Engineer: The target is a tyrosine-specific protein phosphatase domain-containing protein from Nitrospirota: MHLINRRLLVGNAQDATNPPPQVGAVLMVAEEQNITVPSRVHYAKVPMKEFGEPTIQALAEAVAWIESHVGENRVLVCCRAGMGRSVSVIIAYLCCVERMAYADSLKLVLTRRPGGMPLPRLEEVIQGVQLARRIR

The starting design is a 69-residue minibinder: NETIEEFFRELRRLAERGGRRERERAVKRLREFFGFSERDARDFFRFFKRHYREFRTPQAMLREFFRRQ

Co-folded model of the target and the binder:
Amino acid sequence: MHLINRRLLVGNAQDATNPPPQVGAVLMVAEEQNITVPSRVHYAKVPMKEFGEPTIQALAEAVAWIESHVGENRVLVCCRAGMGRSVSVIIAYLCCVERMAYADSLKLVLTRRPGGMPLPRLEEVIQGVQLARRIR
Amino acid sequence: NETIEEFFRELRRLAERGGRRERERAVKRLREFFGFSERDARDFFRFFKRHYREFRTPQAMLREFFRRQ
């Protein structure tokens, strides 16, 4: 489990089952992970495949959920290993909500999460999410 | 601030020495550096010992490890 900034953490599926006390919200983005979390945390699952290009719909849904909880909670974003899907969702959040340039978001996240491996075509899919957010 | 390349050089030294002490140190270091579960750390070190010469980059190795899971 690694801290990305004051409000965001990234972790694996095991981290989600026993989050530290300061974590008030957990987002699971691994479609194959079926876990139980403590009742004290806000929890959602946005299913994503472990490999391949993320969908605009999944990224947009994950980003919106984080946005709705990060003002009052520290949010832990998890997938199986905490390196692909969860890293990609955090980069998407930083671009869409905190309005960071993609290159800066990528650098921050890979610095804080060694071995992070963003999903294929993530930058292009994030541009689609940004467009979809402006239309809505 | 240890790079992934520096870390993998340490893992290679541990793999080449072999032995129980080296395995337990490697597992501990994998858990600390990547945040792996104990199971994933043990499985990755076994995979690393067998395959580390076959990959051009640490990222390629990590990707293949998780693909096989």

How does it sit?

Analyst: On binder helix 2, Phe33 and Phe34 rest against the target's Pro114. The following loop, with Gly35 and Phe36, meets target Asn12 and Met83. On helix 4, Leu62, Phe66 and Arg67 cover target loops around Met117, Arg80 and Phe51. These structures and all the binding effects, however plausible, are predictions rather than measurements.

Engineer: With that as the reference, what does I4Y do?

Analyst: Ile4, in helix 1, only grazes target Gly115. The candidate ranks lower. It has no reliable placement, and so faint an original contact does not explain why.

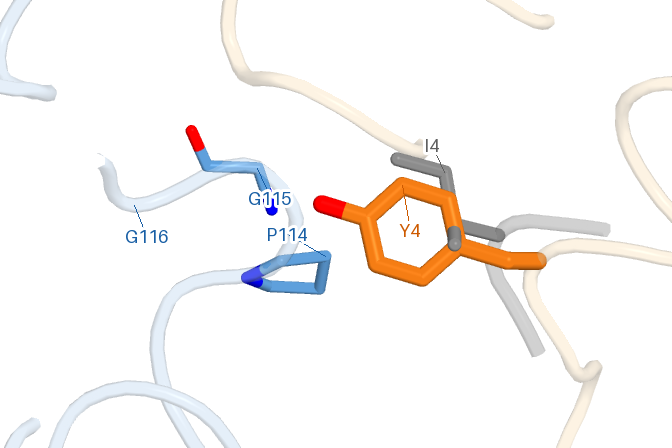
I4Y overlaid on the reference pose near target Pro114, Gly115 and Gly116, with the old side chain gray, the new one orange and target residues blue. In every panel, a dashed line is a polar contact in that particular model; a bond that most other predictions lack is treated as absent in the text.

Engineer: What about G35E+F66E?

Analyst: Gly35 makes a backbone hydrogen bond to target Asn12. Phe66 makes one to target Arg80 and lies against Arg80, Ala81 and Met83. Computed binding goes down sharply, leaving the pose uncertain. Either losing glycine's flexibility or putting charge against nonpolar surface could be responsible.

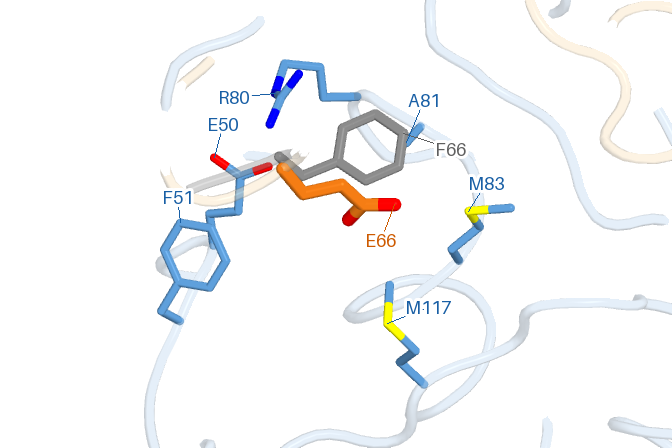
F66E overlaid on the reference pose near target Arg80, Ala81 and Met83.

Engineer: And E32G+F34H, in helix 2?

Analyst: Glu32 brushes target His2, while Phe34 contacts target Met83, Pro114 and Gly115 and has a backbone hydrogen bond to Arg113. This pair ranks far lower and finds no clear position. Glycine may loosen the helix, or histidine may be too polar for that patch.

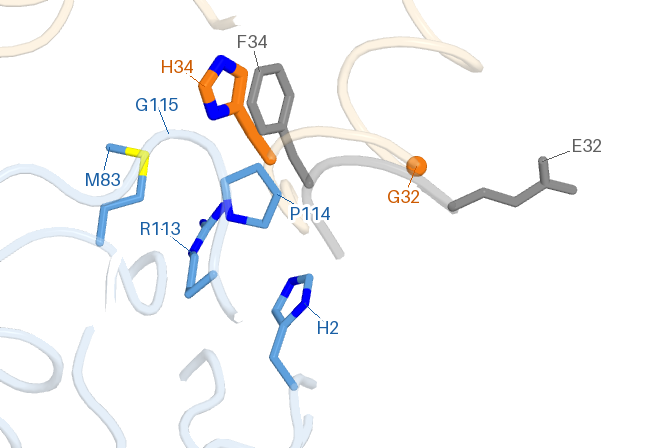
E32G+F34H with target His2, Met83 and Pro114.

Engineer: How does L62R fare?

Analyst: Leu62 sits against target Gly115 and Met117. With arginine, computed binding goes down a long way. No dependable pose emerges, but a long, charged side chain plausibly fits this nonpolar spot poorly.

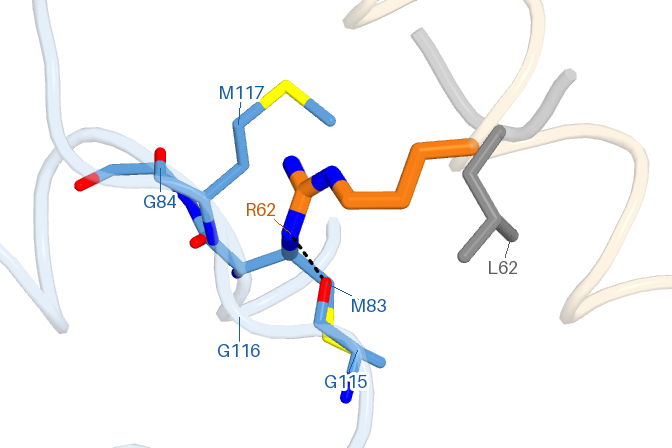
L62R beside target Met83, Gly115 and Met117.

Engineer: What happens with G35Q alone?

Analyst: This replaces the loop glycine that bonds to target Asn12, and it ranks lower. The new contacts are unclear. The loop may need a backbone shape that glycine adopts easily, or lack room for a side chain.

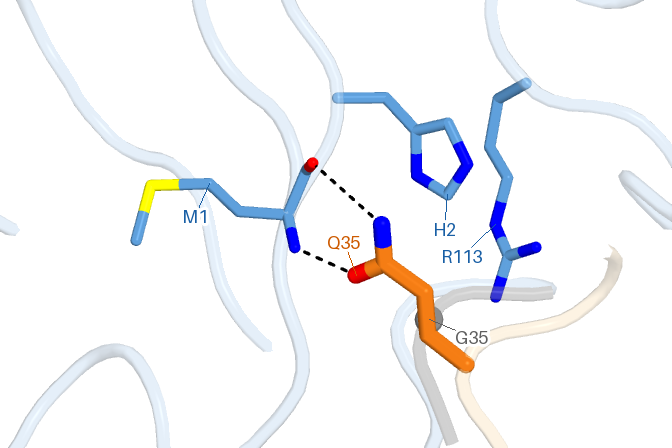
G35Q near target Met1, His2 and Arg113.

Engineer: And G35Y+F66M?

Analyst: These change the same glycine and the ring lying on target Arg80, Ala81 and Met83. Computed binding goes down, with no settled arrangement. That fits a preference for glycine, although methionine's effect cannot be separated out.

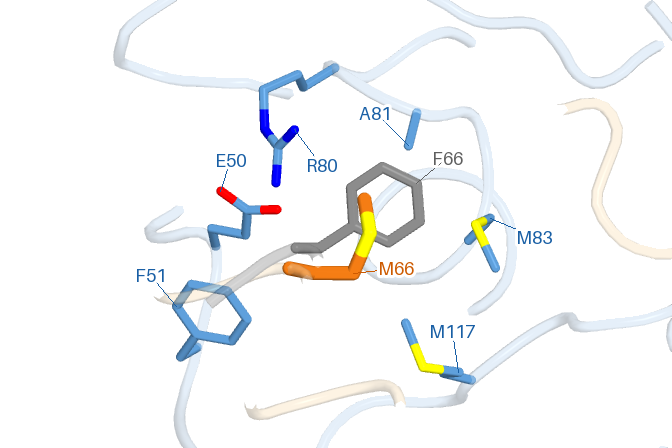
F66M among target Phe51, Arg80 and Met83.

Engineer: What does L62V give?

Analyst: Shortening the leucine that meets target Gly115 and Met117 gives a candidate that ranks lower. Its placement is uncertain. Valine stays nonpolar but branches near the backbone and suits helices less well, so shape probably matters too.

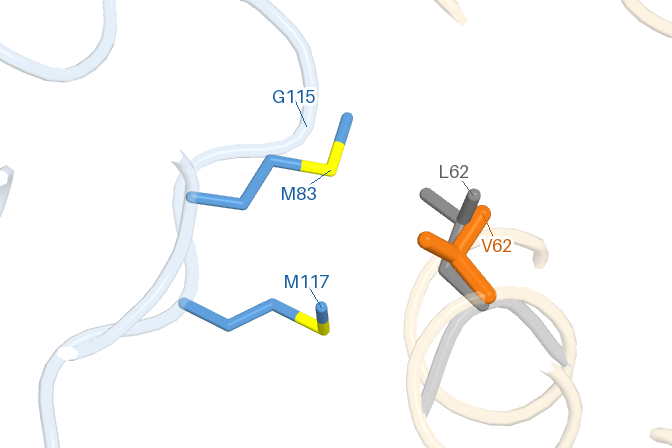
L62V overlaid on the reference pose beside target Met83, Gly115 and Met117.

Engineer: How about Q59L?

Analyst: Gln59, in helix 4, has only a glancing contact with target Met117. Computed binding goes down, so the starting design remains the reference. There is no trustworthy pose to inspect, though this position may prefer a hydrogen-bond donor.

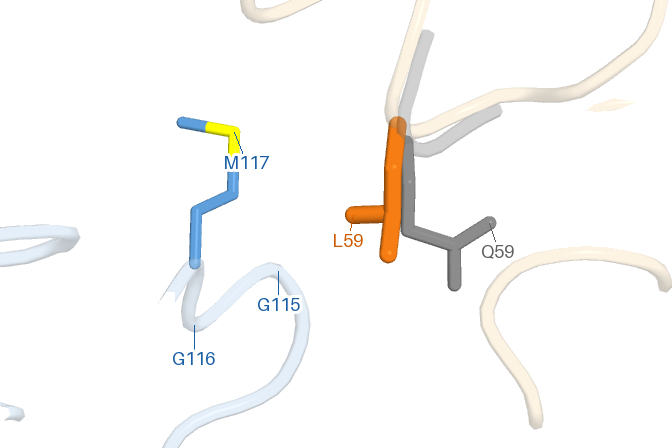
Q59L near target Gly115, Gly116 and Met117.

Engineer: And Q59R+F66S?

Analyst: These replace the glutamine near target Met117 and the phenylalanine against Arg80, Ala81 and Met83. The candidate ranks far higher and becomes the reference.

Arg59 hydrogen-bonds to the backbone of target Gly116, and Ser66 rests against target Met117, which Leu62 no longer presses on. Binder Glu32 gains a backbone hydrogen bond to target His2. Arginine's reach and donor groups suit exposed loop carbonyls, and the small serine may let the helix settle differently. Neither mutation can be credited alone.

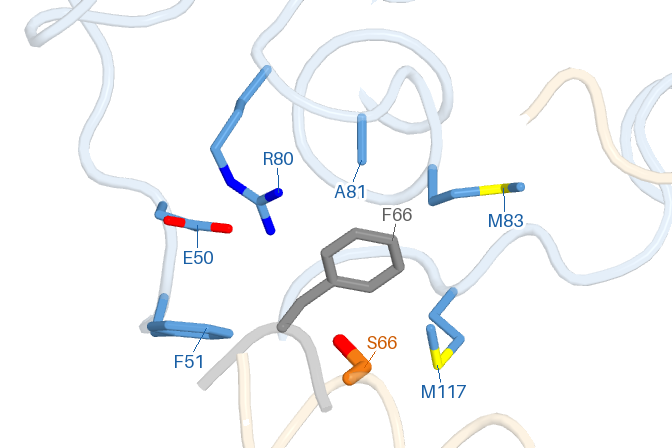
F66S with target Arg80, Met83 and Met117.

Engineer: From that reference, what does I4L do?

Analyst: Ile4 now has no persistent contact with the target. The candidate ranks lower. Leu4 has none either, and binder Leu62 regains its contact with target Met117, so the interface offers no clear explanation.

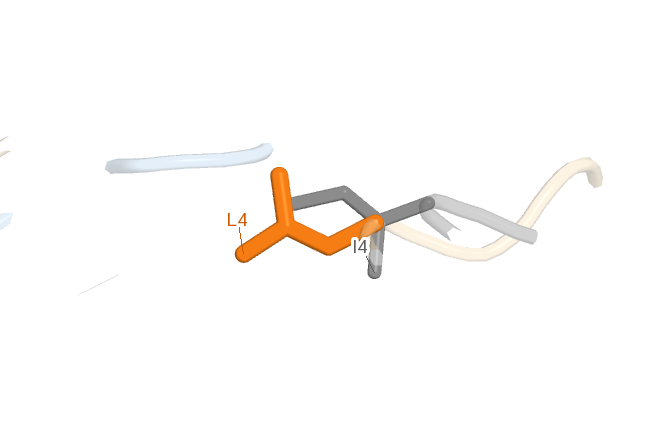
I4L, with no target residue close enough to show.

Engineer: What about R59E?

Analyst: Arg59 bonds to the backbone of target Gly116. With glutamate there, computed binding goes down steeply and the pose becomes unreliable. Glutamate cannot donate a hydrogen bond to a carbonyl, which supports the idea that this position needs a donor.

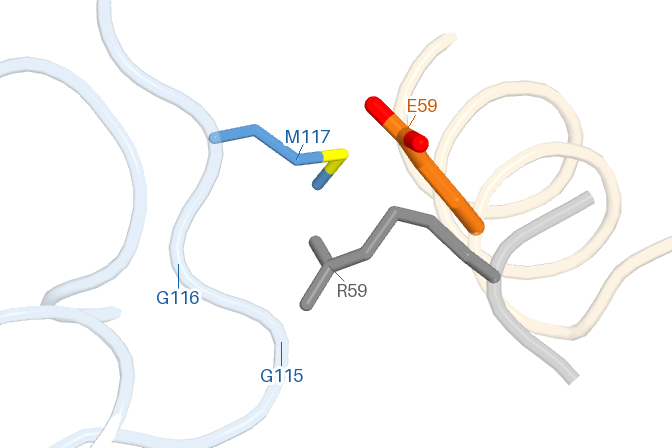
R59E beside target Gly115, Gly116 and Met117.

Engineer: And S37D?

Analyst: Ser37, in the binder's loop, skims target Asn12 and Gln14. This candidate ranks higher, and Asp37 is carried forward. It touches those residues just as lightly, but Arg59 gains a hydrogen bond to the backbone of target Pro114. The benefit may be indirect, perhaps from aspartate steadying the start of helix 3.

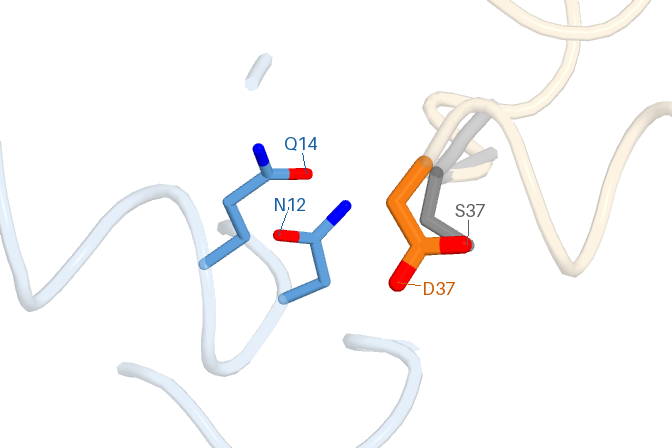
S37D near target Asn12 and Gln14.

Engineer: How does G35I+D40W compare?

Analyst: In this reference, Gly35 makes backbone hydrogen bonds to target Asn12 and Arg113, and Asp40 in helix 3 forms a salt bridge with target Arg80. The pair ranks far lower, with no convincing placement. Isoleucine may strain the loop, and tryptophan cannot pair with a charge as aspartate does, so either could matter.

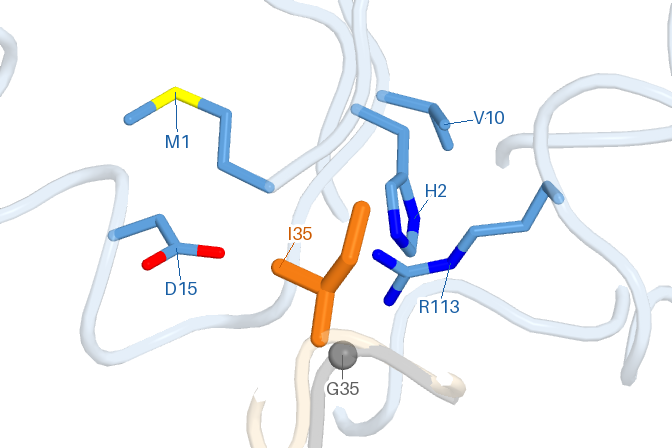
G35I overlaid on the reference pose near target His2, Asp15 and Arg113.

Engineer: What does L62M do?

Analyst: Leu62 here only brushes target Gly115 and Met117. Computed binding goes down heavily, and methionine's contacts cannot be assigned. Such light contacts hardly explain the loss, but leucine's shape may help hold the binder's helices in place.

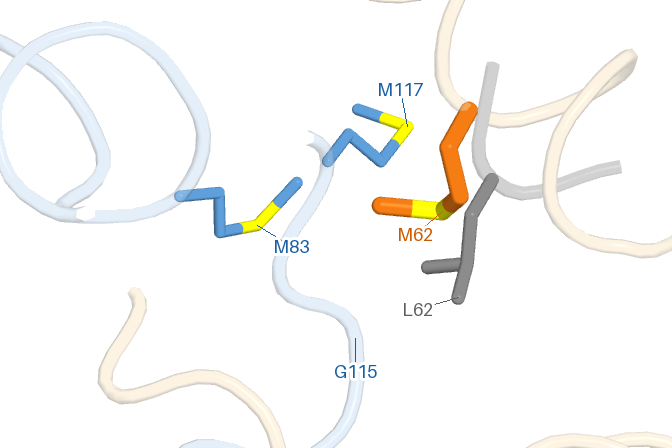
L62M beside target Met83, Gly115 and Met117.

Engineer: And F7L?

Analyst: Phe7, in helix 1, makes no lasting target contact. The candidate ranks far lower. Leu7 also stays off the target, while binder Glu32 loses its backbone bond to target His2. The ring may support the fold that positions helix 2.

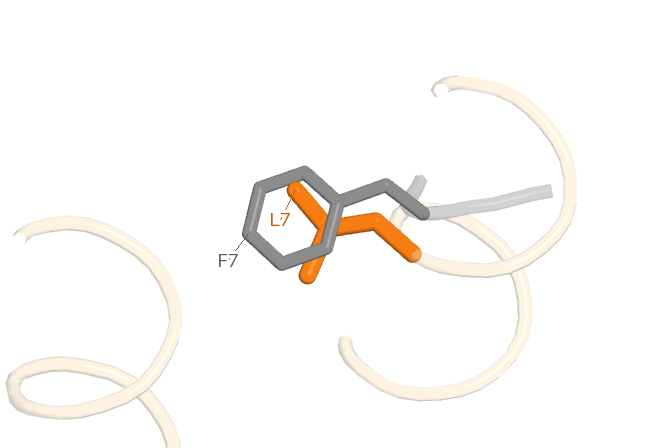
F7L, with no target residue near enough to draw.

Engineer: What about F34L?

Analyst: Phe34 lies against target Met83, Pro114 and Gly115. Computed binding goes up, and the mutation is kept. Leu34 rests only on Pro114, so added contact is not the explanation. A smaller, still nonpolar side chain may sit more comfortably against the proline ring.

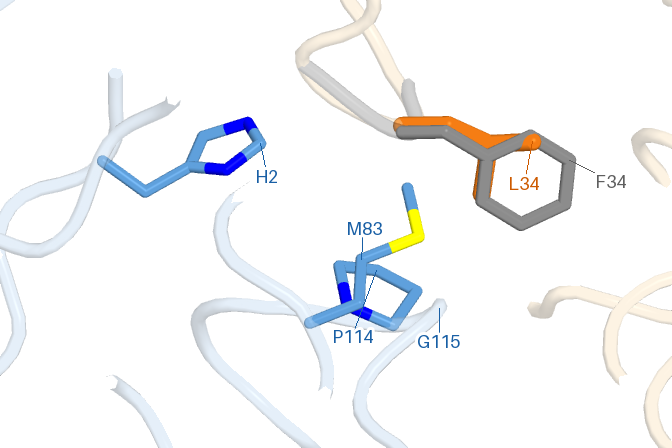
F34L among target His2, Met83, Pro114 and Gly115.

Engineer: Which design is best overall?

Analyst: The one carrying F34L+S37D+Q59R+F66S, which ranks far higher than the start and has a confidently predicted interface: NETIEEFFRELRRLAERGGRRERERAVKRLREFLGFDERDARDFFRFFKRHYREFRTPRAMLREFSRRQ

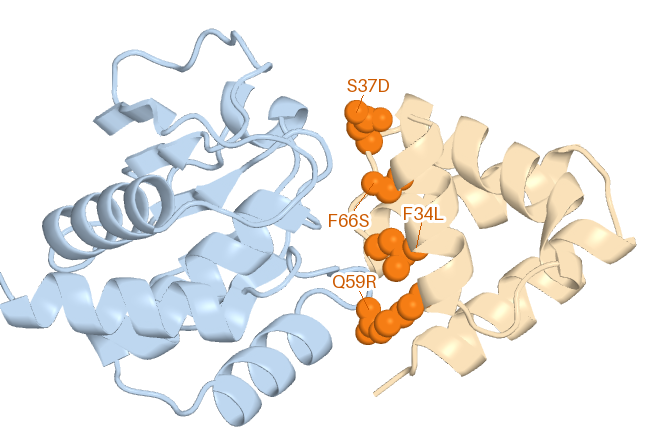
The whole final complex, with the target pale blue, the binder pale orange and side chains that differ from the start as orange spheres.

Engineer: So what does this target want from a binder?

Analyst: The predictions favor nonpolar contact with its loops, bordered by hydrogen bonds. Binder Phe33 and Leu34 cover target Pro114, Phe36 meets target Met83, and Leu62 and Arg63 lie against target Met117. Binder Glu32 and Gly35 make backbone bonds to target His2 and Asn12, respectively, and the acidic Asp40 pairs with target Arg80.

On the binder, they favor a long donor, arginine, at 59 to reach the backbone of target Pro114 and Gly116, together with a small serine at 66 and aspartate at 37. They argue against a side chain at 35, leucine or glutamate at 59, and arginine, valine or methionine in place of Leu62. They also favor keeping Ile4 and Phe7, where even conservative mutations away from the interface lower computed binding.